The surface that this nanobody covered was built around an acidic helix, flanked by a loop bearing a phenylalanine and a proline and by both ends of the chain. It belonged to an AlpA family transcriptional regulator from Enterobacterales.

Target sequence: MESQKLLRLAQVRAKTGLCKSQIYAHMKEKQFPSSIKIGPTAVAWLEQEIDEWINIKISESRGVISN

Starting nanobody: EVQLVESGGGVVQPGGSLRLSCAASGFTVSTNSLYWYRQAAGIERELIASIYSWGFTFYVKSVKGRFTISRDNSENTMYLQMNSLRAEDTGLYYCAKFKDNTNYYNPLNPNSMAYWGQGTLVTVSS

Predicted structure:
């Protein structure tokens, strides 16, 4: 059985190369996956969605897809 | 259970338009990433358009500017509006979804999809 993985901000930053302000700015504009509330002051991201976003950026860079 | 059912295919002249539908059940369209593929005779299925769970859309170069992907939450349905159709657009059109909880999300590889519709045929001919 496959398991879902939640990433905290530090893991999202490490995996994407984005800083905190870039992540939240892109989320506001619907250009980055939405976070999931996991506690009163805690959020996380689905790794599946972060991986999908990364594949978008790779494909855009290589001229395979466009928005 | 997850099910996808395509419809809206048919015969159309070059330059014409069609709108395909992908009716979904077993999950909510507005919170899931969904993909359109097409398959010409003798060729592997190729990705043509995606709509991601967060609302972002993308298209491959061969359809950009001619095709538009959208979704309607009230009908739990994804659409593909196809304009300026060409003979090269002839083929079977499928919608597809990744399996939840997979670690491998590469839509350029159709083998990574878990759920497919049965396909709807689009024929562009004079």
């Amino acid at each position: 059985m496959e398991s879902q993985k939640l990433l905290r901000l530090a893991q999202v930053r490490a995996k994407t190369g984005l800083c905190k302000s870039q992540i939240y700015a892109h989320m506001k504009e619907k250009q980055f996956p939405s976070s999931i509330k996991i506690g009163p002051t805690a959020v996380a991201w689905l790794e599946q969605e972060i991986d999908e976003w990364i594949n978008i950026k790779i494909s855009e860079s290589r001229g395979v897809i466009s928005n | 259970e997850v099910q996808l059912v395509e419809s809206g295919g048919g015969v159309v002249q070059p330059g014409g338009s069609l709108r395909l539908s992908c009716a979904a059940s077993g999950f909510t369209v507005s919170t899931n990433s969904l993909y359109w593929y097409r398959q010409a005779a003798g060729i592997e299925r190729e990705l043509i358009a995606s709509i991601y769970s967060w609302g972002f859309t993308f298209y491959v170069k061969s359809v950009k500017g001619r095709f538009t992907i959208s979704r309607d939450n009230s009908e739990n349905t994804m659409y593909l509006q196809m304009n300026s159709l060409r003979a090269e657009d002839t083929g079977l059109y499928y919608c597809a979804k990744f399996k939840d909880n997979t670690n491998y999300y590469n839509p350029l590889n159709p083998n990574s999809m878990a759920y497919w519709g049965q396909g709807t045929l689009v024929t562009v001919s004079s």

Each step made a single replacement in the parent sequence, meaning the best design up to that point. Every gain, loss and neutral effect below is a computational estimate, and the structures too were computed, not measured. Residues are numbered sequentially along each chain, without an antibody numbering scheme.

The first step, Y105P in CDR3, gave a large predicted gain. The binder's Tyr105 had lain against Gln48 and Glu52 of the target helix, hydrogen bonding to Gln48 and, through its backbone, to Asn55. Proline sat against the target's Asp51 and Glu52 instead. Target Gln48 now bonded to the backbone of binder residues Asn101 and Thr102, and Asn101 also reached the backbone of target Ser3, while some contacts with the target's C-terminal tail fell away. Proline restricts the backbone, so it may have held CDR3 in a shape that fitted the helix more closely. This variant became the parent sequence.

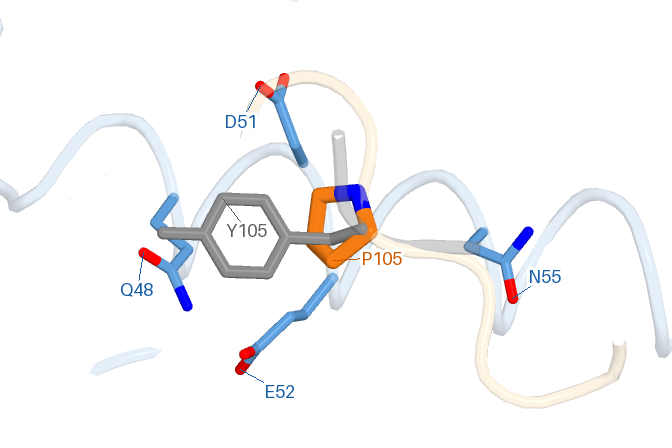
Y105P beside target residues Gln48, Asp51, Glu52 and Asn55, with the old side chain in gray, the new one in orange and the target's residues in blue. Dashes in these pictures mark polar contacts in a single prediction; the text follows the consensus of the predictions, so the two can differ.

P105G, at the same position, was predicted to be strongly deleterious. The proline ring had rested on the target's Asp51 and Glu52, but with glycine the model could not place the nanobody reliably. Glycine offers no side chain to pack and gives the backbone far more freedom than either proline or tyrosine, which plausibly left the loop too loose. Pro105 stayed.

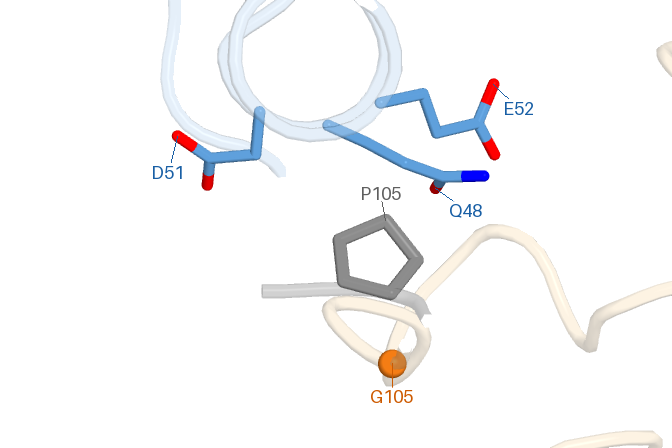
P105G, shown with the target's Gln48, Asp51 and Glu52.

In CDR1, S33Y came out far behind in the prediction. The binder's Ser33 had made a hydrogen bond to Glu52 on the target helix, and the variant had no dependable binding geometry. Tyrosine also carries a hydroxyl, but at the far end of a bulky ring, so it probably overshot a partner that serine reached comfortably.

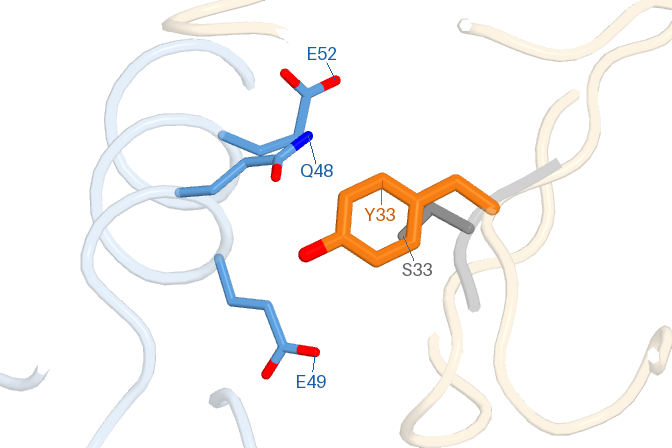
S33Y next to Gln48, Glu49 and Glu52 of the target.

The CDR2 replacement S53H was expected to hurt a great deal. Binder Ser53 had been hydrogen bonded to target Glu49, and with histidine there the arrangement of the complex became uncertain. A small hydroxyl is a good donor for a nearby carboxylate. Histidine can donate as well, but its ring may have needed more room than this spot allowed.

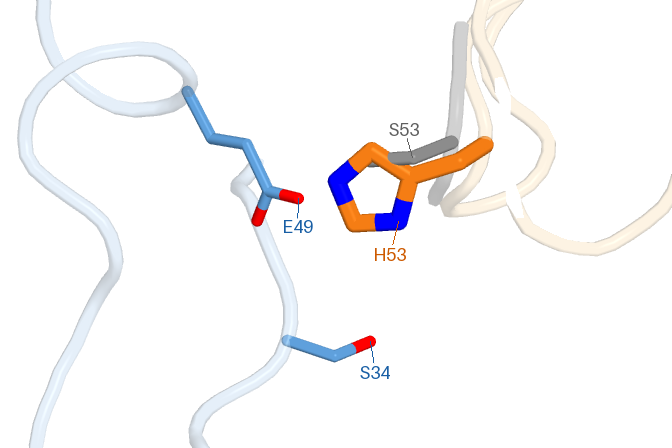
S53H with target residues Ser34 and Glu49.

With W54K, the nanobody was much less likely to bind, by the model. Its Trp54 had nestled between the target's loop residues Gln31, Phe32 and Pro33 and helix residues Glu49, Glu52, Trp53 and Ile56. No trustworthy complex emerged for lysine. A positive charge might look attractive near glutamates, but a thin, flexible chain presumably could not replace the broad face of the indole ring.

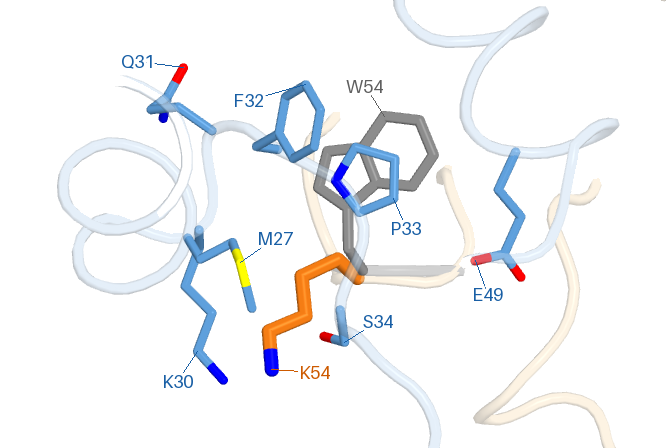
W54K laid onto the parent sequence's pose, among target residues including Gln31, Phe32, Pro33 and Glu49.

Next came W54V, a large predicted loss. Tryptophan's contacts across the target's loop and helix were given up, and again the model settled on no convincing placement. Valine is hydrophobic but short and branched, which suggests that a greasy side chain was not enough without the reach to span the site.

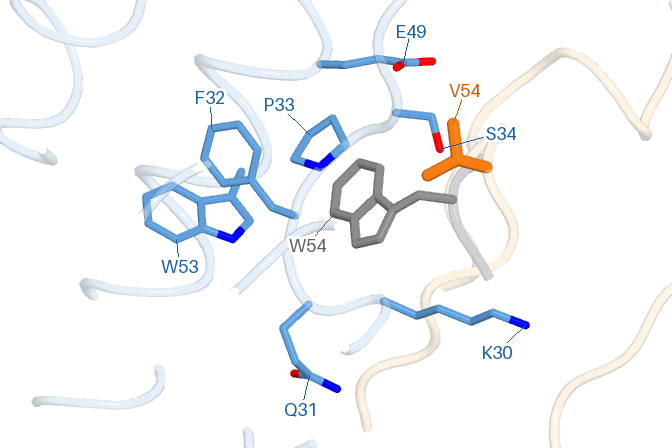
W54V near the target's Gln31, Phe32, Pro33, Glu49 and Trp53.

Back in CDR3, K99S was predicted to be beneficial. The binder's Lys99 had only grazed target Gln48, whereas Ser99 formed a backbone hydrogen bond with it. Binder Pro105 also came against Gln48, and framework residue Lys61 bonded to the backbone of target Gly63, although binder Asn101 gave up its bonds to the target's Ser3 and Gln48. Because the new bond at position 99 came from the main chain, the likely benefit was a smaller side chain that let the loop settle against the helix. Ser99 joined Pro105 in the parent sequence.

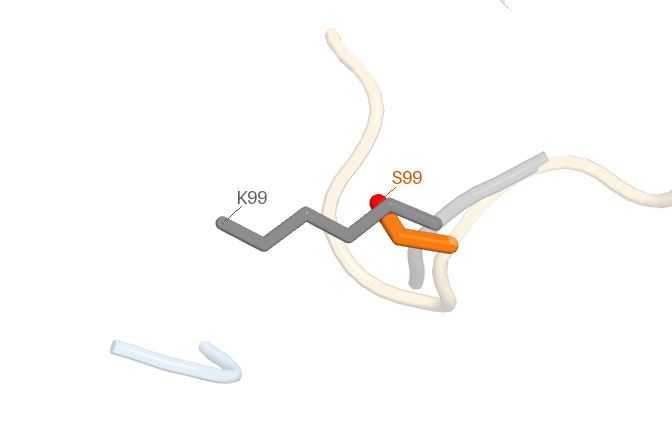
K99S, with no target residue close enough to be drawn.

S33Y was then tried in this updated parent sequence, where it was predicted to be highly deleterious. As before, the serine that bonded to target Glu52 was gone and the nanobody could not be positioned with any certainty. The change in CDR3 had apparently made no extra room for a ring in CDR1.

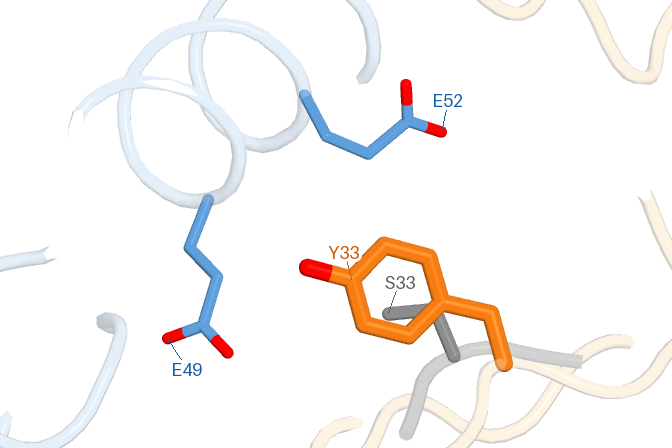
S33Y alongside the target's Glu49 and Glu52.

W54M fell far behind the parent sequence in the prediction. Where tryptophan had bridged the target's loop and helix, methionine yielded no reliable complex to inspect. It is longer and more adaptable than valine, so the result hinted that a wide, flat shape mattered here as well as length.

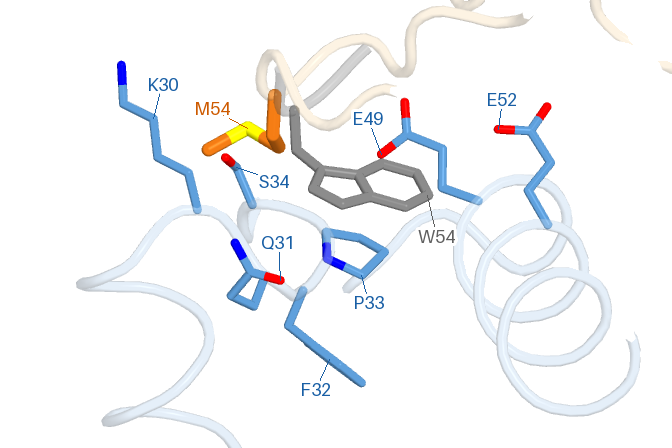
W54M overlaid on the parent sequence's pose, with target residues including Phe32, Pro33, Glu49 and Glu52.

For W54Y, the result was a large predicted loss. Tyrosine kept the contacts with the target's Gln31, Phe32 and Pro33 but lost those with Glu49, Glu52, Trp53 and Ile56 on the helix. Nearby, binder Phe56 left target Ile56, binder Phe58 picked up Ile56 and Glu60, and the backbone of binder Thr57 bonded to target Asn67. The smaller ring seemed able to serve only one side of the site. Of the residues tried, tryptophan alone was seen to span both, and it was retained.

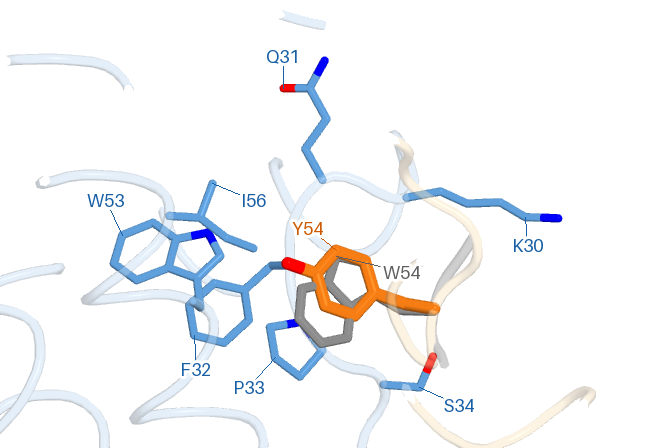
W54Y amid the target's Gln31, Phe32, Pro33, Trp53 and Ile56.

The CDR3 replacement L108I was expected to hurt. Binder Leu108 had made only glancing contact with target Ser59, while isoleucine leaned on target Val64. Binder Phe58 gained a contact with target Glu60, and binder Trp54 lost its contact with target Gln31. These small exchanges did not clearly explain the result, and leucine stayed.

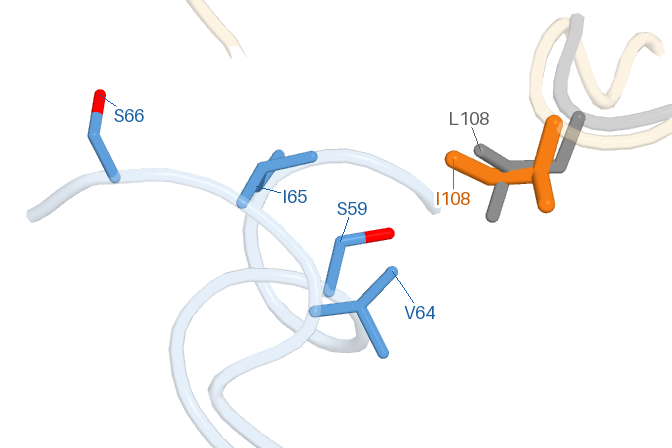
L108I with Ser59, Val64, Ile65 and Ser66 of the target.

N101Q was predicted to be neutral. In the parent sequence, Asn101 touched the target's Glu2. The longer glutamine kept that contact, reached target Ser3 and hydrogen bonded to its backbone. Chain ends are often mobile, which may be why extra contact with the target's N terminus earned nothing. The replacement was not carried forward.

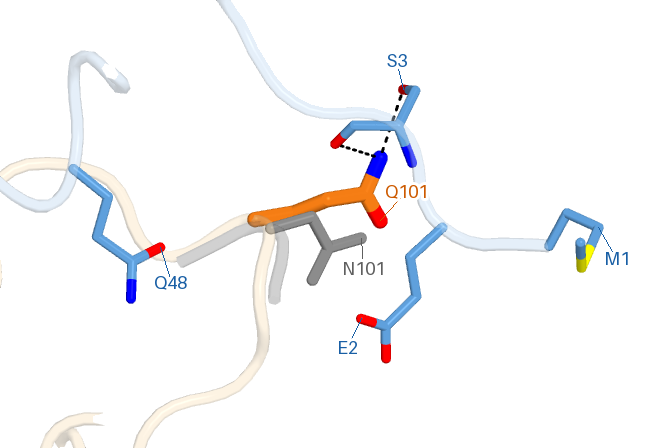
N101Q by target residues Met1, Glu2, Ser3 and Gln48.

S99Q left the nanobody less likely to bind, by the model. Serine's backbone bond to target Gln48 was exchanged for a hydrogen bond from glutamine to target Glu2. The backbone of binder Asn101 regained its bond to Gln48, while binder Lys61 lost its link to target Gly63. With both lysine and glutamine ranking below serine, position 99 appeared to prefer a short side chain that let its backbone approach the helix.

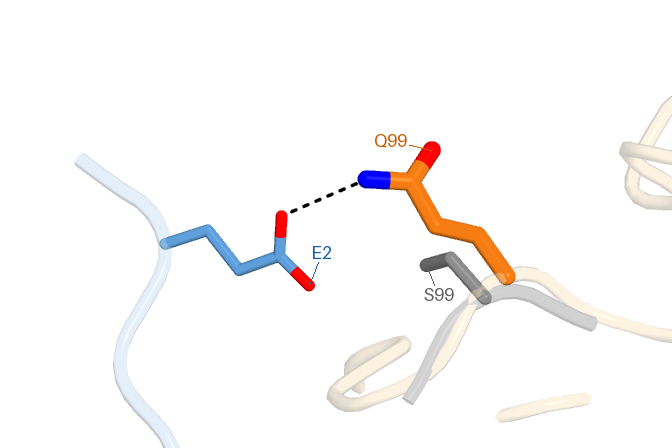
S99Q and the target's Glu2.

One residue earlier, F98R brought a large predicted loss. The binder's Phe98 had merely brushed the target's Gln48 and Glu52, while arginine lay against Glu52 and formed a salt bridge with it. At the same time, binder Thr102 lost its backbone bond to Gln48, and binder Pro105 came away from both Gln48 and Glu52. The charge pair seems to have cost CDR3 its fit on the helix. Phenylalanine may have been supporting the loop's shape despite having little direct contact with the target.

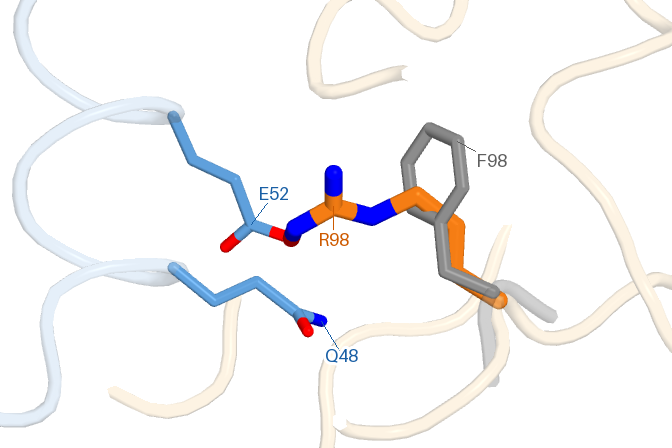
F98R facing Gln48 and Glu52 of the target.

F56Q, in CDR2, came out far ahead in the prediction. Binder Phe56 had touched the target's Gln31 and Ile56, and glutamine kept only Gln31. The neighbouring binder residue Phe58, however, now settled against the target's Ile56, Glu60 and Ser66, while binder Pro105 lost contact with target Gln48. One reading is that removing one ring let the other pack better, leaving a polar side chain beside the target's polar Gln31. Phe58 had made some of these contacts in the W54Y variant too, so they were evidently no substitute for Trp54. Gln56 entered the parent sequence.

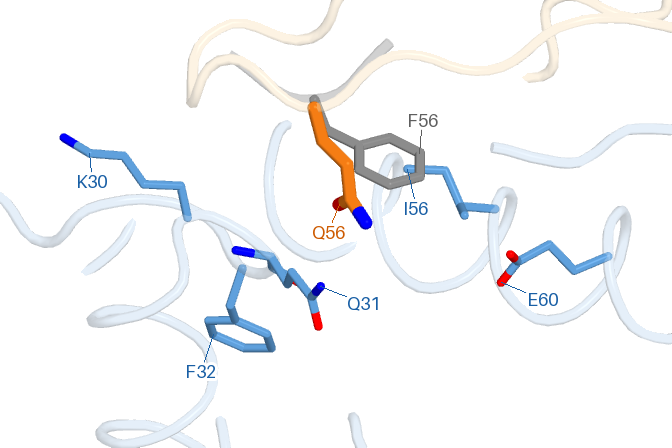
F56Q with the target's Lys30, Gln31, Phe32, Ile56 and Glu60.

T102I made no appreciable difference to the prediction. Both threonine and isoleucine bonded to target Gln48 through the backbone. Isoleucine added some packing against that residue, while binder Asn101 slipped off target Ser3. A main-chain bond can survive a change of side chain, particularly between two that branch alike, which probably accounts for the tolerance. Threonine was kept.

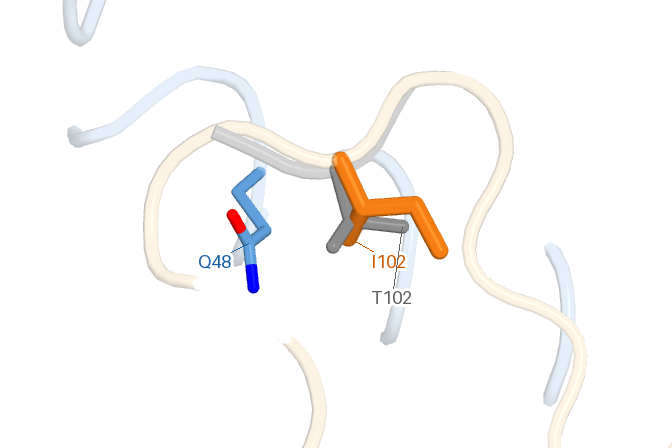
T102I beside target Gln48.

With S53T, the predicted effect was neutral. Threonine preserved the hydrogen bond to target Glu49 and also packed against it, while binder Trp54 lost contact with target Glu52. Set beside the histidine result, this suggested that the position suited a small hydroxyl residue and could accept an extra methyl group without profiting from it. Ser53 remained.

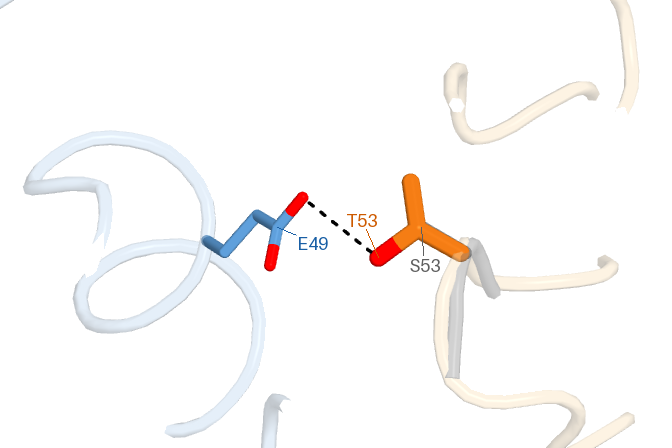
S53T next to the target's Glu49.

S33T came out about level with the parent sequence in the prediction. The hydrogen bond to target Glu52 persisted, now with added packing. Binder Pro105 regained target Gln48, but the binder's Trp54 and Asn106 lost packing against the target's Glu52 and Asn55, respectively. Unlike tyrosine, threonine holds its hydroxyl as close to the backbone as serine does, which likely explains why it was tolerated. The parent sequence was unchanged.

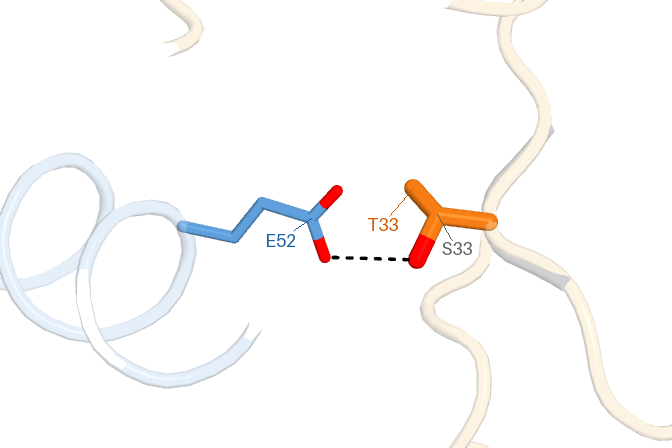
S33T with target Glu52.

The best design overall therefore carried Y105P, K99S and F56Q. It came out far ahead of the starting nanobody in the prediction, and its interface was modelled with confidence.

Final nanobody: EVQLVESGGGVVQPGGSLRLSCAASGFTVSTNSLYWYRQAAGIERELIASIYSWGQTFYVKSVKGRFTISRDNSENTMYLQMNSLRAEDTGLYYCAKFSDNTNYPNPLNPNSMAYWGQGTLVTVSS

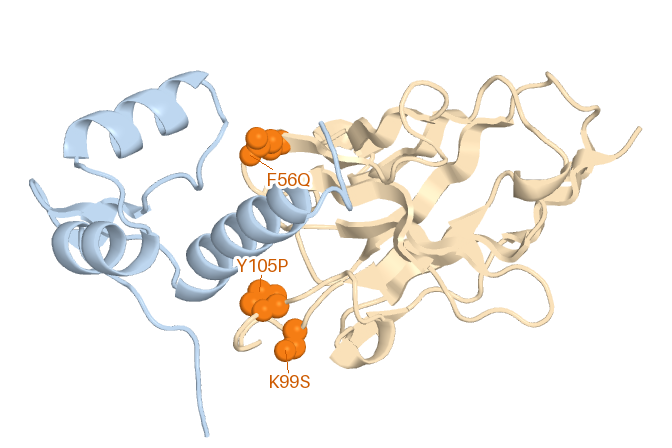
The whole final complex, with the target in pale blue, the binder in pale orange and the side chains changed by F56Q, K99S and Y105P as orange spheres.

Against this target, the predictions favored a binder anchored by tryptophan at position 54, spanning the target's Gln31 to Pro33 loop and its helix, with binder Tyr52 alongside on target Glu52 and Ile56. They favored small hydroxyl side chains, serine or threonine, at binder positions 33 and 53 to bond with the target's Glu52 and Glu49. Glutamine was preferred to phenylalanine at binder position 56, with Phe58 next to it covering target Ile56, Glu60 and the C-terminal tail. In CDR3, the preference was for proline at 105, a short residue at 99 and a backbone free to hydrogen bond with target Gln48, while positions 101 and 102 each tolerated the alternative tried.

The changes to avoid, by the same predictions, were anything smaller in place of the binder's Trp54, rings at 33 or 53, glycine at 105, long side chains at 99, isoleucine for Leu108 and arginine for Phe98. Acidic as the target helix was, the predictions rewarded close fit and well-placed hydrogen bonds over added positive charge.